The target is multidrug resistance-associated protein 4-like from Diabrotica.

Target sequence: MRFANFTLITIAHRLQTIMQTDKVLLMDNGYLVECDHPYRLILKRGKFYDLVQQTGDATAAHLEDMAYKHFTQHHS

Starting nanobody, numbered sequentially along the chain: EVQLVESGGGLVQPGGSLRLSCAASGIILEYSLMSWVRQAPGKGLEWIGRIEYDGSTYYNPSLESLVTISRDNSKNTLYLQMNSLRAEDTATYYCARTRVLGGRDDPVGQLDVWGQGTTVTVSS

Modelled complex:
């Protein structure tokens, strides 16, 4: 089992759960770097955006749709 | 179900103006990135421009003096205003939702929901 492939699958699974939350806190070296709804963080194209992009085109598109759906259902 | 329906196409004389509409259902344009794309007969797809969720617009540099993209959030409708039309602007015009995730240098490759298109013919 390659650690890179296993880690990527684990990250994608956790991101699916995260996309259905109201707020994500992204930490880097102990500092809070991003804090907002996951869809708004994707729109800002910052570090959370980069993390989601790393899951690959098909997975990233699915994650974006999940975040969008949650955002529009709870922030209309 | 997401649907995008373009309208407003037709025959127009050179030098004329035309406003195309894109009525959206199943998505909220206020929270979406939207693009206009066109395809001339026998040619590839040409990206016209995009409107961001905050209302900012970005255009293909070759077209930016001729077109304006706008949005009416209360009607959930996207618009493309075209001026000083020429025969080379004859094409089918599509509105599409733009994915946020993806390469910034491939604006056509970011489009994931498309309308059926509306045809504009510029001829005297």
């Amino acid at each position: 089992m390659r650690f890179a492939n296993f880690t990527l699958i684990t990250i994608a699974h956790r991101l699916q759960t995260i996309m259905q939350t109201d707020k994500v806190l992204l930490m880097d070296n102990g500092y809070l770097v991003e804090c907002d709804h996951p869809y708004r963080l994707i729109l800002k194209r910052g570090k959370f955006y980069d993390l989601v992009q790393q899951t690959g085109d098909a997975t990233a598109a699915h994650l974006e749709d999940m975040a969008y759906k949650h955002f529009t259902q709870h922030h209309s | 179900e997401v649907q995008l329906v373009e309208s407003g196409g037709g025959l127009v004389q050179p030098g004329g103006s035309l406003r195309l509409s894109c009525a959206a259902s199943g998505i909220i344009l206020e929270y979406s990135l939207m693009s206009w794309v066109r395809q001339a007969p026998g040619k590839g797809l040409e990206w016209i421009g995009r409107i961001e969720y905050d209302g900012s617009t970005y255009y293909n540099p070759s077209l930016e003096s001729l077109v304006t993209i706008s949005r009416d959030n209360s009607k959930n409708t996207l618009y493309l205003q075209m001026n000083s039309l020429r025969a080379e602007d004859t094409a089918t015009y599509y509105c599409a939702r733009t994915r946020v995730l993806g390469g910034r240098d491939d604006p056509v490759g970011q489009l994931d929901v498309w309308g059926q298109g509306t045809t504009v013919t510029v001829s005297s």

All structures and binding effects here are computed, not measured, and may be mistaken.

## Step 1: position 52

The first substitution is glutamate 52 to aspartate, in the binder's CDR2, where the glutamate forms a salt bridge with target Arg45. When it is introduced into the starting design, predicted binding holds steady, so the start remains the reference, the best design so far. The shorter Asp52 loses the bridge, which suggests that this pairing contributes little.

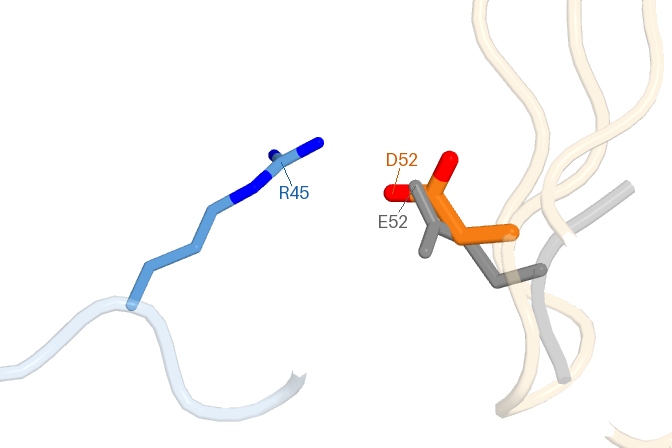
Glutamate 52 to aspartate beside target Arg45, with the old side chain gray, the new one orange and target residues blue. Dashes in these pictures mark polar contacts in a single prediction; the text counts only contacts that most of the models share.

## Step 2: positions 97, 101 and 104

CDR3 takes arginine 97 to lysine, leucine 101 to isoleucine and arginine 104 to tryptophan. Arg97 grazes target Tyr68, Leu101 packs against target Ile42, Tyr49, Val52, Gln53, Ala60 and Glu64, and Arg104 lies against the target's like-charged Arg45.

Predicted binding after these substitutions is about the same, and none is kept. Ile101 retains the leucine's backbone hydrogen bond to Glu64 but stops packing against it, while Trp104 rests on Arg45. Binder Glu52 and Val100 both lose contact with Arg45, so relief of charge repulsion may be offset by these losses.

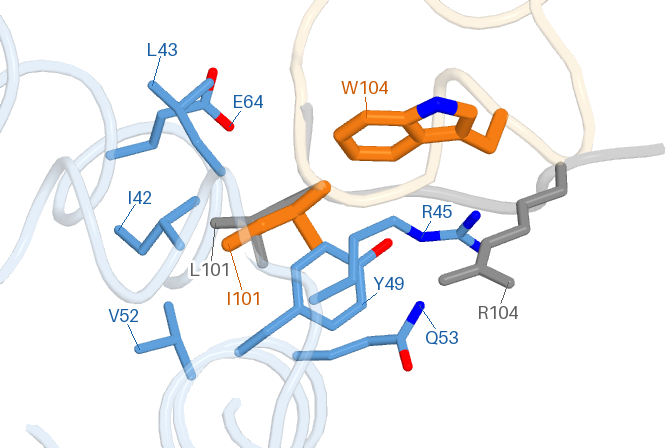
Leucine 101 to isoleucine and arginine 104 to tryptophan, with target Ile42, Arg45, Tyr49 and Glu64.

## Step 3: position 102

Glycine 102 to isoleucine adds a branched side chain where the binder's backbone hydrogen-bonds to target Tyr49. This substitution is predicted to hurt binding and is dropped. The variant cannot be placed reliably on the target, perhaps because the loop needs glycine's small size or backbone freedom.

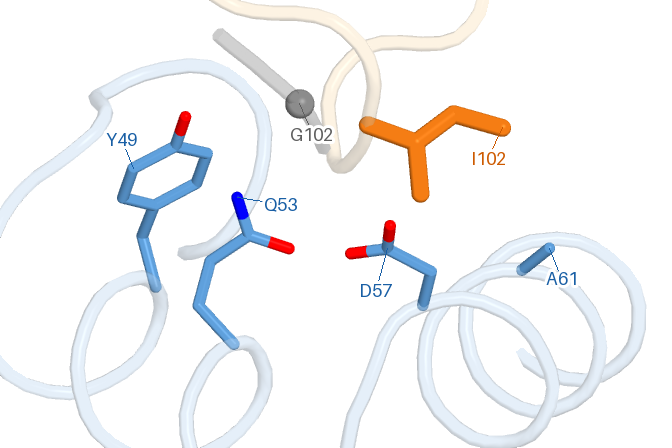
Glycine 102 to isoleucine, with target Tyr49, Gln53, Asp57 and Ala61.

## Step 4: positions 53, 100 and 103

This step combines tyrosine 53 to valine, valine 100 to proline and glycine 103 to lysine. Tyr53 rests on target Leu43, and Gly103 has no steady partner. Val100 sits among target Ile42, Leu43, Arg45, Tyr49 and Glu64, with a backbone hydrogen bond to Glu64.

When these enter the reference, predicted binding declines, and they are set aside. The binding geometry becomes uncertain. Proline lacks a backbone NH and could break the Glu64 bond, but its effect is not isolated.

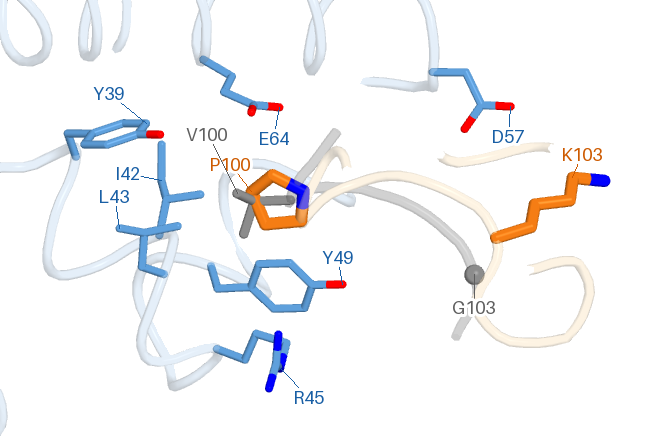
Valine 100 to proline and glycine 103 to lysine, with target Leu43, Tyr49, Asp57 and Glu64.

## Step 5: position 101

Leucine 101 to tryptophan enlarges the binder residue nestled against target Ile42, Tyr49, Val52 and Ala60. Binding after this substitution is predicted to be weaker, so leucine stays. No dependable model of the complex emerges, and the indole ring may be too large for this mostly hydrophobic site.

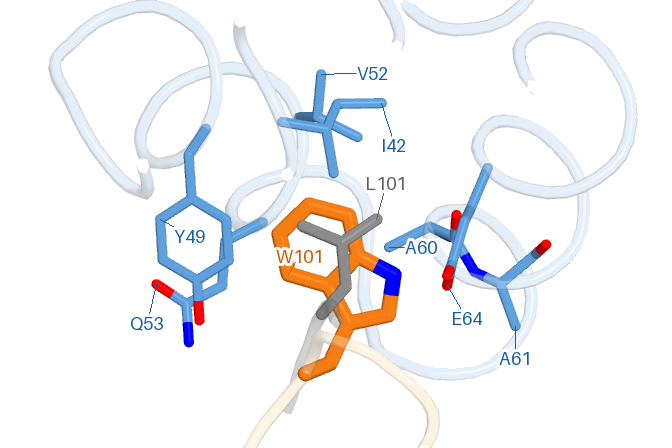
Leucine 101 to tryptophan among target Ile42, Tyr49, Val52 and Ala60.

## Step 6: position 99

Arginine 99 to asparagine shortens and neutralizes a CDR3 side chain lying against target Ala61. The substitution hurts modelled binding and is not kept. Its contacts are unresolved, but arginine's reach, or its charge near the acidic residues of this target helix, may matter.

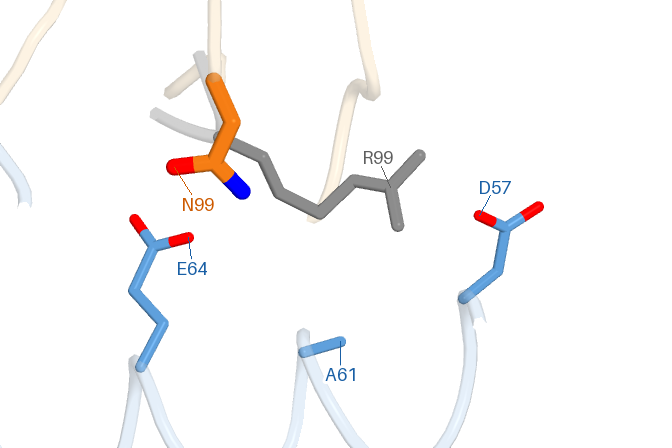
Arginine 99 to asparagine, overlaid on the reference pose, with target Asp57, Ala61 and Glu64.

## Step 7: position 28

Isoleucine 28 to proline alters a CDR1 residue that touches target Thr72 and makes a backbone hydrogen bond to target Tyr68. When it is introduced, predicted binding improves, and this variant becomes the reference. Pro28 keeps the Thr72 contact but loses the hydrogen bond, so contacts do not explain the gain. Proline may stiffen the loop in a useful shape.

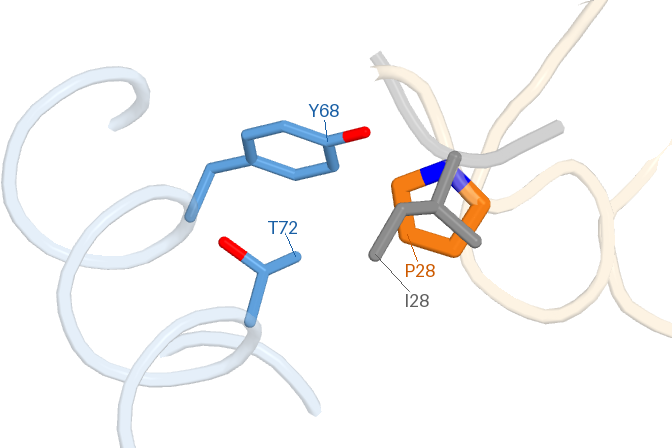
Isoleucine 28 to proline beside target Tyr68 and Thr72.

## Step 8: position 100

Valine 100 to tryptophan replaces the compact binder side chain surrounded by target Ile42, Leu43, Arg45, Tyr49 and Glu64. Predicted binding afterward is far weaker, and valine stays. The variant finds no convincing placement, plausibly because the site cannot hold a double ring.

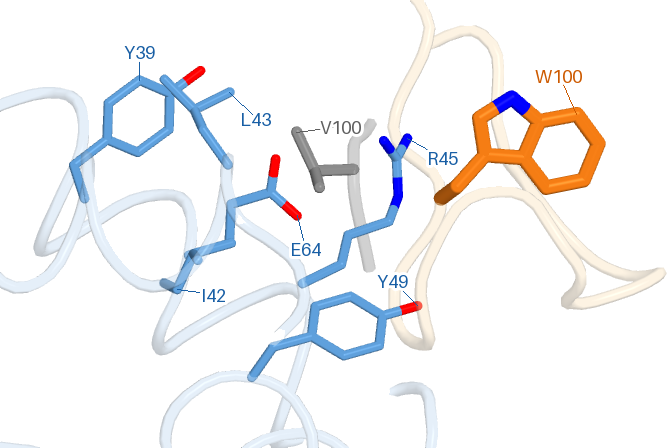
Valine 100 to tryptophan, overlaid on the reference pose, with target Ile42, Leu43, Tyr49 and Glu64.

## Step 9: positions 31, 53 and 97

The binder takes tyrosine 31 to leucine, tyrosine 53 to phenylalanine and arginine 97 to isoleucine. Tyr31 packs against target Phe71 and has a backbone hydrogen bond to target Tyr39. Tyr53 meets target Leu43, and Arg97 brushes target Asp65 and Tyr68.

The combination is predicted to hurt binding severely and is discarded. Lost aromatic packing at position 31 could contribute, but without a reliable structure or separate variants, the cause stays open.

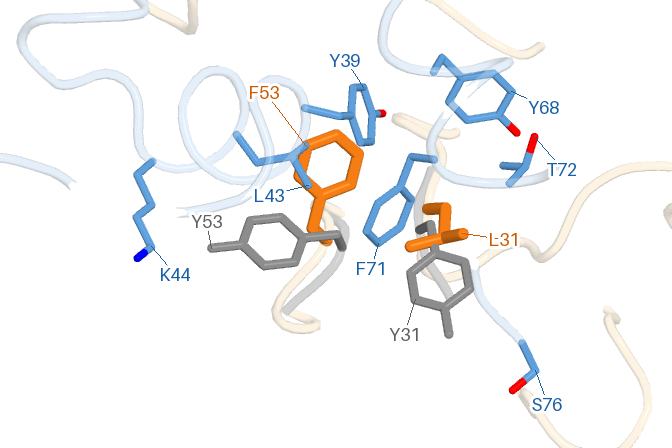
Tyrosine 31 to leucine and tyrosine 53 to phenylalanine, overlaid on the reference pose, with target Tyr39, Leu43 and Phe71.

## Step 10: positions 53, 100 and 112

Tyrosine 53 to valine and valine 100 to proline return, now with aspartate 112 to valine. Tyr53 and Val100 share target Leu43 as a partner, while Asp112 makes no lasting target contact. When all three enter the reference, predicted binding declines sharply, and none is retained. The new contacts are uncertain, though the overlap with step 4 casts suspicion on at least one shared substitution.

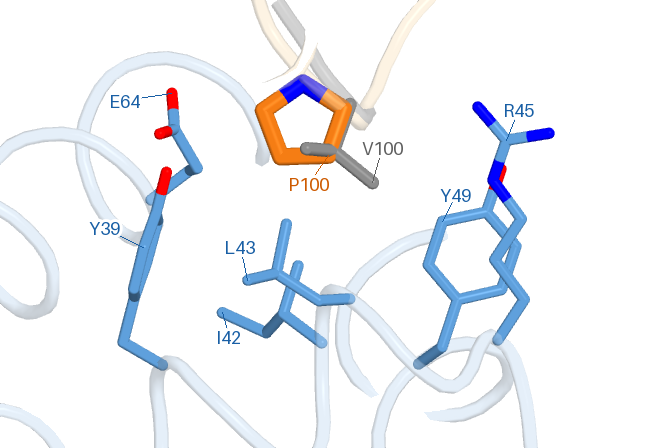
Valine 100 to proline, with target Ile42, Leu43, Tyr49 and Glu64.

## Step 11: position 100

Valine 100 to alanine trims two methyl groups from the binder side chain that meets target Ile42, Leu43 and Tyr49. Binding after this substitution is computed to be far weaker, so the reference stands. The complex is poorly defined, and alanine probably leaves the hydrophobic site underfilled.

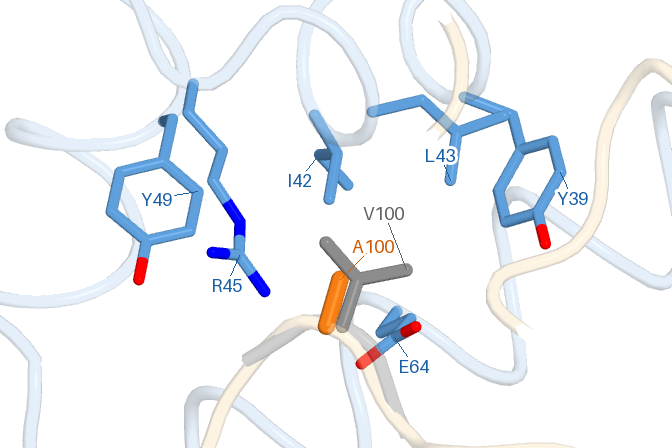
Valine 100 to alanine, with target Ile42, Leu43, Tyr49 and Glu64.

## Step 12: position 53

Tyrosine 53 to valine now comes alone, at the CDR2 contact with target Leu43. It is predicted to help binding and joins Pro28 in the reference. Val53 still packs against Leu43, and a compact aliphatic group may fit there more easily than a phenol ring. Pro100 becomes the likelier cause of the losses in steps 4 and 10.

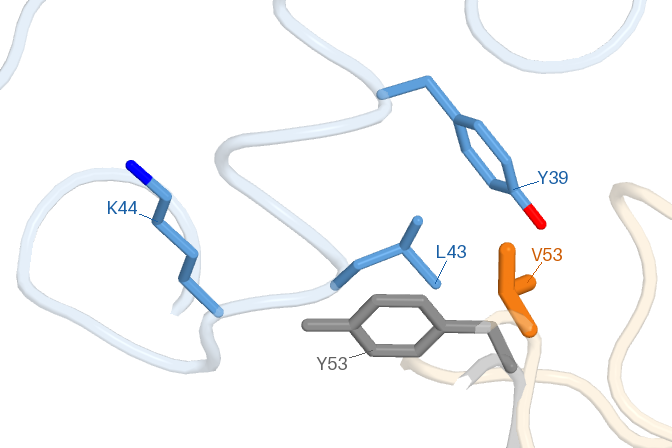
Tyrosine 53 to valine beside target Tyr39, Leu43 and Lys44.

## Step 13: positions 31, 52 and 101

This step makes tyrosine 31 to serine, glutamate 52 to proline and leucine 101 to tryptophan. In the reference, Tyr31 lies against target Phe71, Thr72 and His75 and hydrogen-bonds to Tyr39 and the His75 backbone. Glu52 pairs with target Arg45, and Leu101 fills the site around target Val52.

Predicted binding after these substitutions is far weaker, and all are dropped. No trustworthy arrangement results. Trp101 is already unfavorable alone, and the other two may add to the loss.

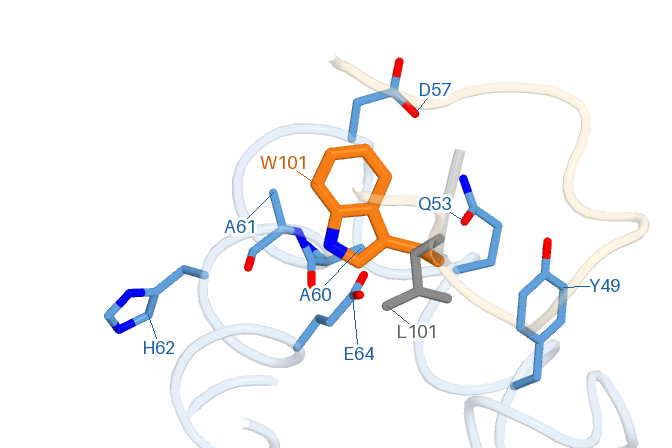
Leucine 101 to tryptophan, overlaid on the reference pose, with target Tyr49, Gln53, Ala60 and Glu64.

## Step 14: position 100

Valine 100 to arginine puts a long, charged side chain at the binder's contact with target Ile42, Leu43, Arg45, Tyr49 and Glu64. It greatly hurts predicted binding and is rejected. Its placement is unclear, but crowding and repulsion from Arg45 could outweigh any attraction to Glu64.

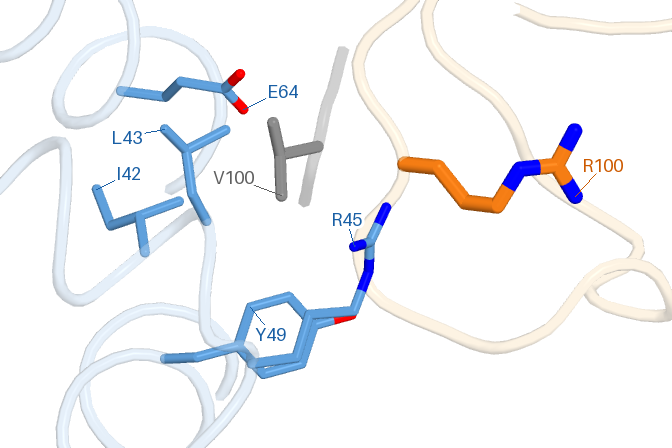
Valine 100 to arginine, overlaid on the reference pose, with target Leu43, Arg45 and Glu64.

## Step 15: position 27

Isoleucine 27 to leucine changes a CDR1 residue that only skims target Tyr68. When it is introduced, predicted binding holds steady, and the reference is unchanged. Leu27 touches Tyr68 just as lightly, so branching seems unimportant at this edge.

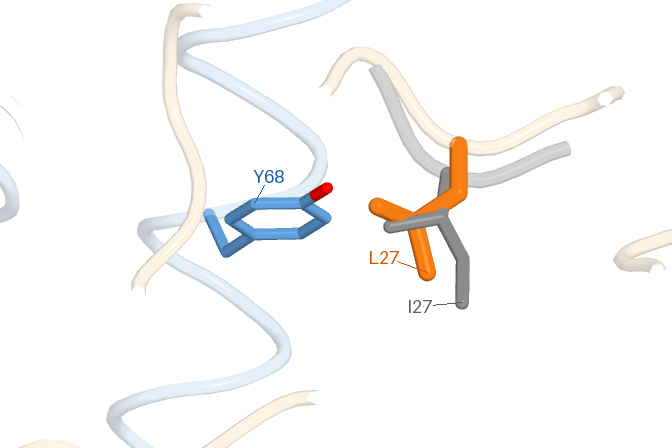
Isoleucine 27 to leucine beside target Tyr68.

## Step 16: positions 33, 99 and 101

The binder receives leucine 33 to serine, arginine 99 to tyrosine and leucine 101 to isoleucine. Leu33 grazes target Tyr39, Leu43 and Arg45, Arg99 rests on target Ala61, and Leu101 occupies its hydrophobic site.

Modelled binding afterward is far weaker, and the set is discarded. The new contacts cannot be read with confidence. Losing Arg99 is a plausible contributor, given step 6, whereas Ile101 appears in the neutral combination of step 2.

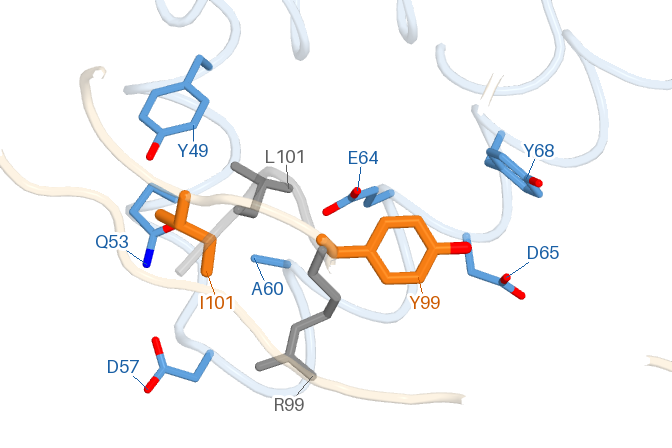
Leucine 101 to isoleucine and arginine 99 to tyrosine, overlaid on the reference pose, with target Tyr49, Ala60, Glu64 and Asp65.

## Step 17: position 100

Valine 100 to tryptophan is repeated, now with binder Val53 sharing the contact with target Leu43. It again hurts predicted binding badly and is not kept. The pose remains unsettled, and the smaller residue at 53 apparently makes no room for the indole.

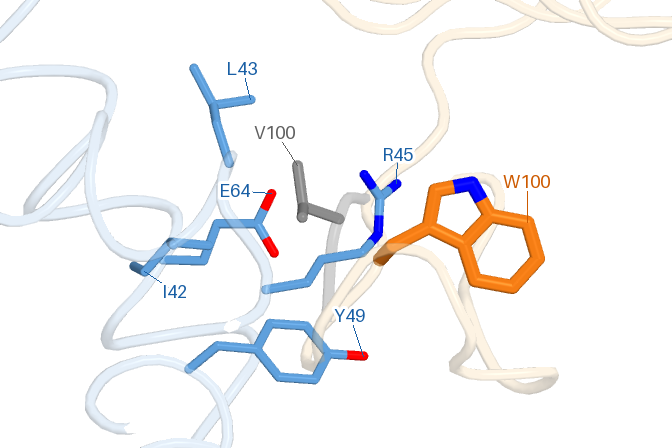
Valine 100 to tryptophan, overlaid on the reference pose, with target Ile42, Leu43, Arg45 and Tyr49.

## Step 18: positions 56, 103 and 104

This step combines serine 56 to aspartate, glycine 103 to arginine and arginine 104 to proline. Ser56 and Gly103 have no steady target partner, and Arg104 only brushes target Asp57.

The combination is predicted to help binding and becomes the reference. Arg103 forms a salt bridge with Asp57, Asp56 and Pro104 make no lasting target contact, and binder Tyr31 loses its hydrogen bond to target His75. The new bridge is a likely contributor, though no variant isolates it.

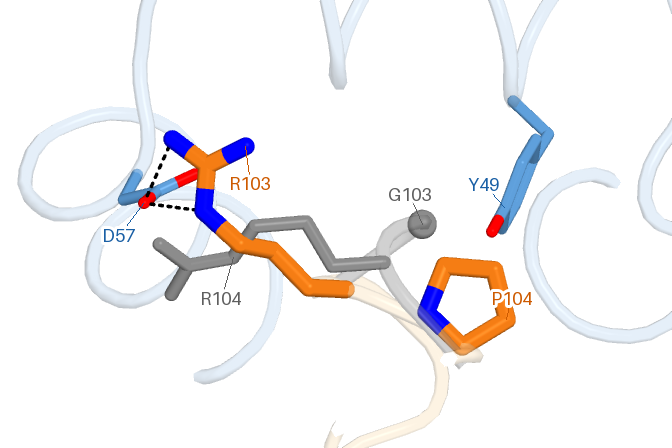
Glycine 103 to arginine and arginine 104 to proline, with target Tyr49 and Asp57.

## Step 19: position 33

Leucine 33 to tryptophan enlarges a CDR1 residue in faint contact with target Leu43 and Arg45. When it enters the reference, predicted binding holds steady, so leucine remains. Trp33 packs against Arg45, but that contact seems to bring no net benefit.

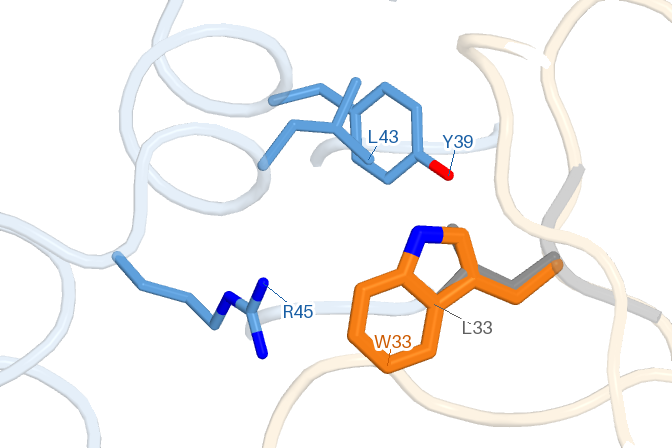
Leucine 33 to tryptophan beside target Tyr39, Leu43 and Arg45.

## What the predictions favor

The best design is that of step 18, carrying Pro28, Val53, Asp56, Arg103 and Pro104. Its predicted binding is far better than the start's, and its interface is modelled with moderate confidence.

Final sequence: EVQLVESGGGLVQPGGSLRLSCAASGIPLEYSLMSWVRQAPGKGLEWIGRIEVDGDTYYNPSLESLVTISRDNSKNTLYLQMNSLRAEDTATYYCARTRVLGRPDDPVGQLDVWGQGTTVTVSS

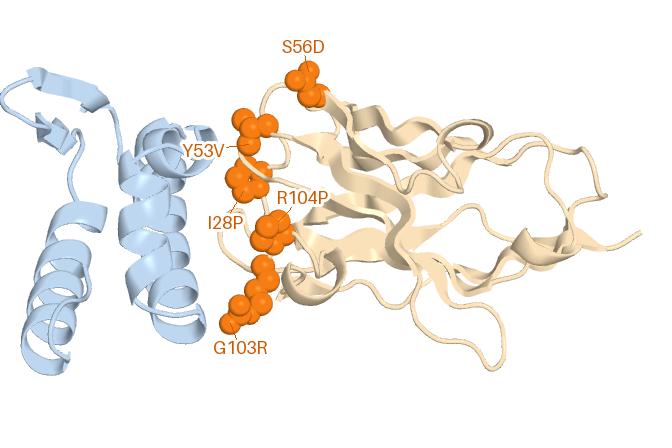
The final complex, with the target pale blue, the binder pale orange and side chains that differ from the start as orange spheres.

The predictions favor a CDR3 that sets medium-sized aliphatic side chains, Val100 and Leu101, against target Ile42, Leu43, Tyr49, Val52 and Ala60, with backbone hydrogen bonds to target Glu64. Binder Arg99 and Gly102 are worth preserving on either side, and an arginine at 103 can reach target Asp57. Around this core, the models prefer proline at binder position 28, against target Thr72, and valine at 53, against target Leu43. Binder Tyr31 is prudently kept against target Phe71, although it is only replaced in combinations.

Changing the binder's contacts with target Arg45 through positions 33 and 52 makes little predicted difference. The substitutions to avoid lie mainly in CDR3: a smaller, much bulkier or positively charged residue at 100, probably proline there too, tryptophan at 101, asparagine at 99 and a bulky side chain at 102.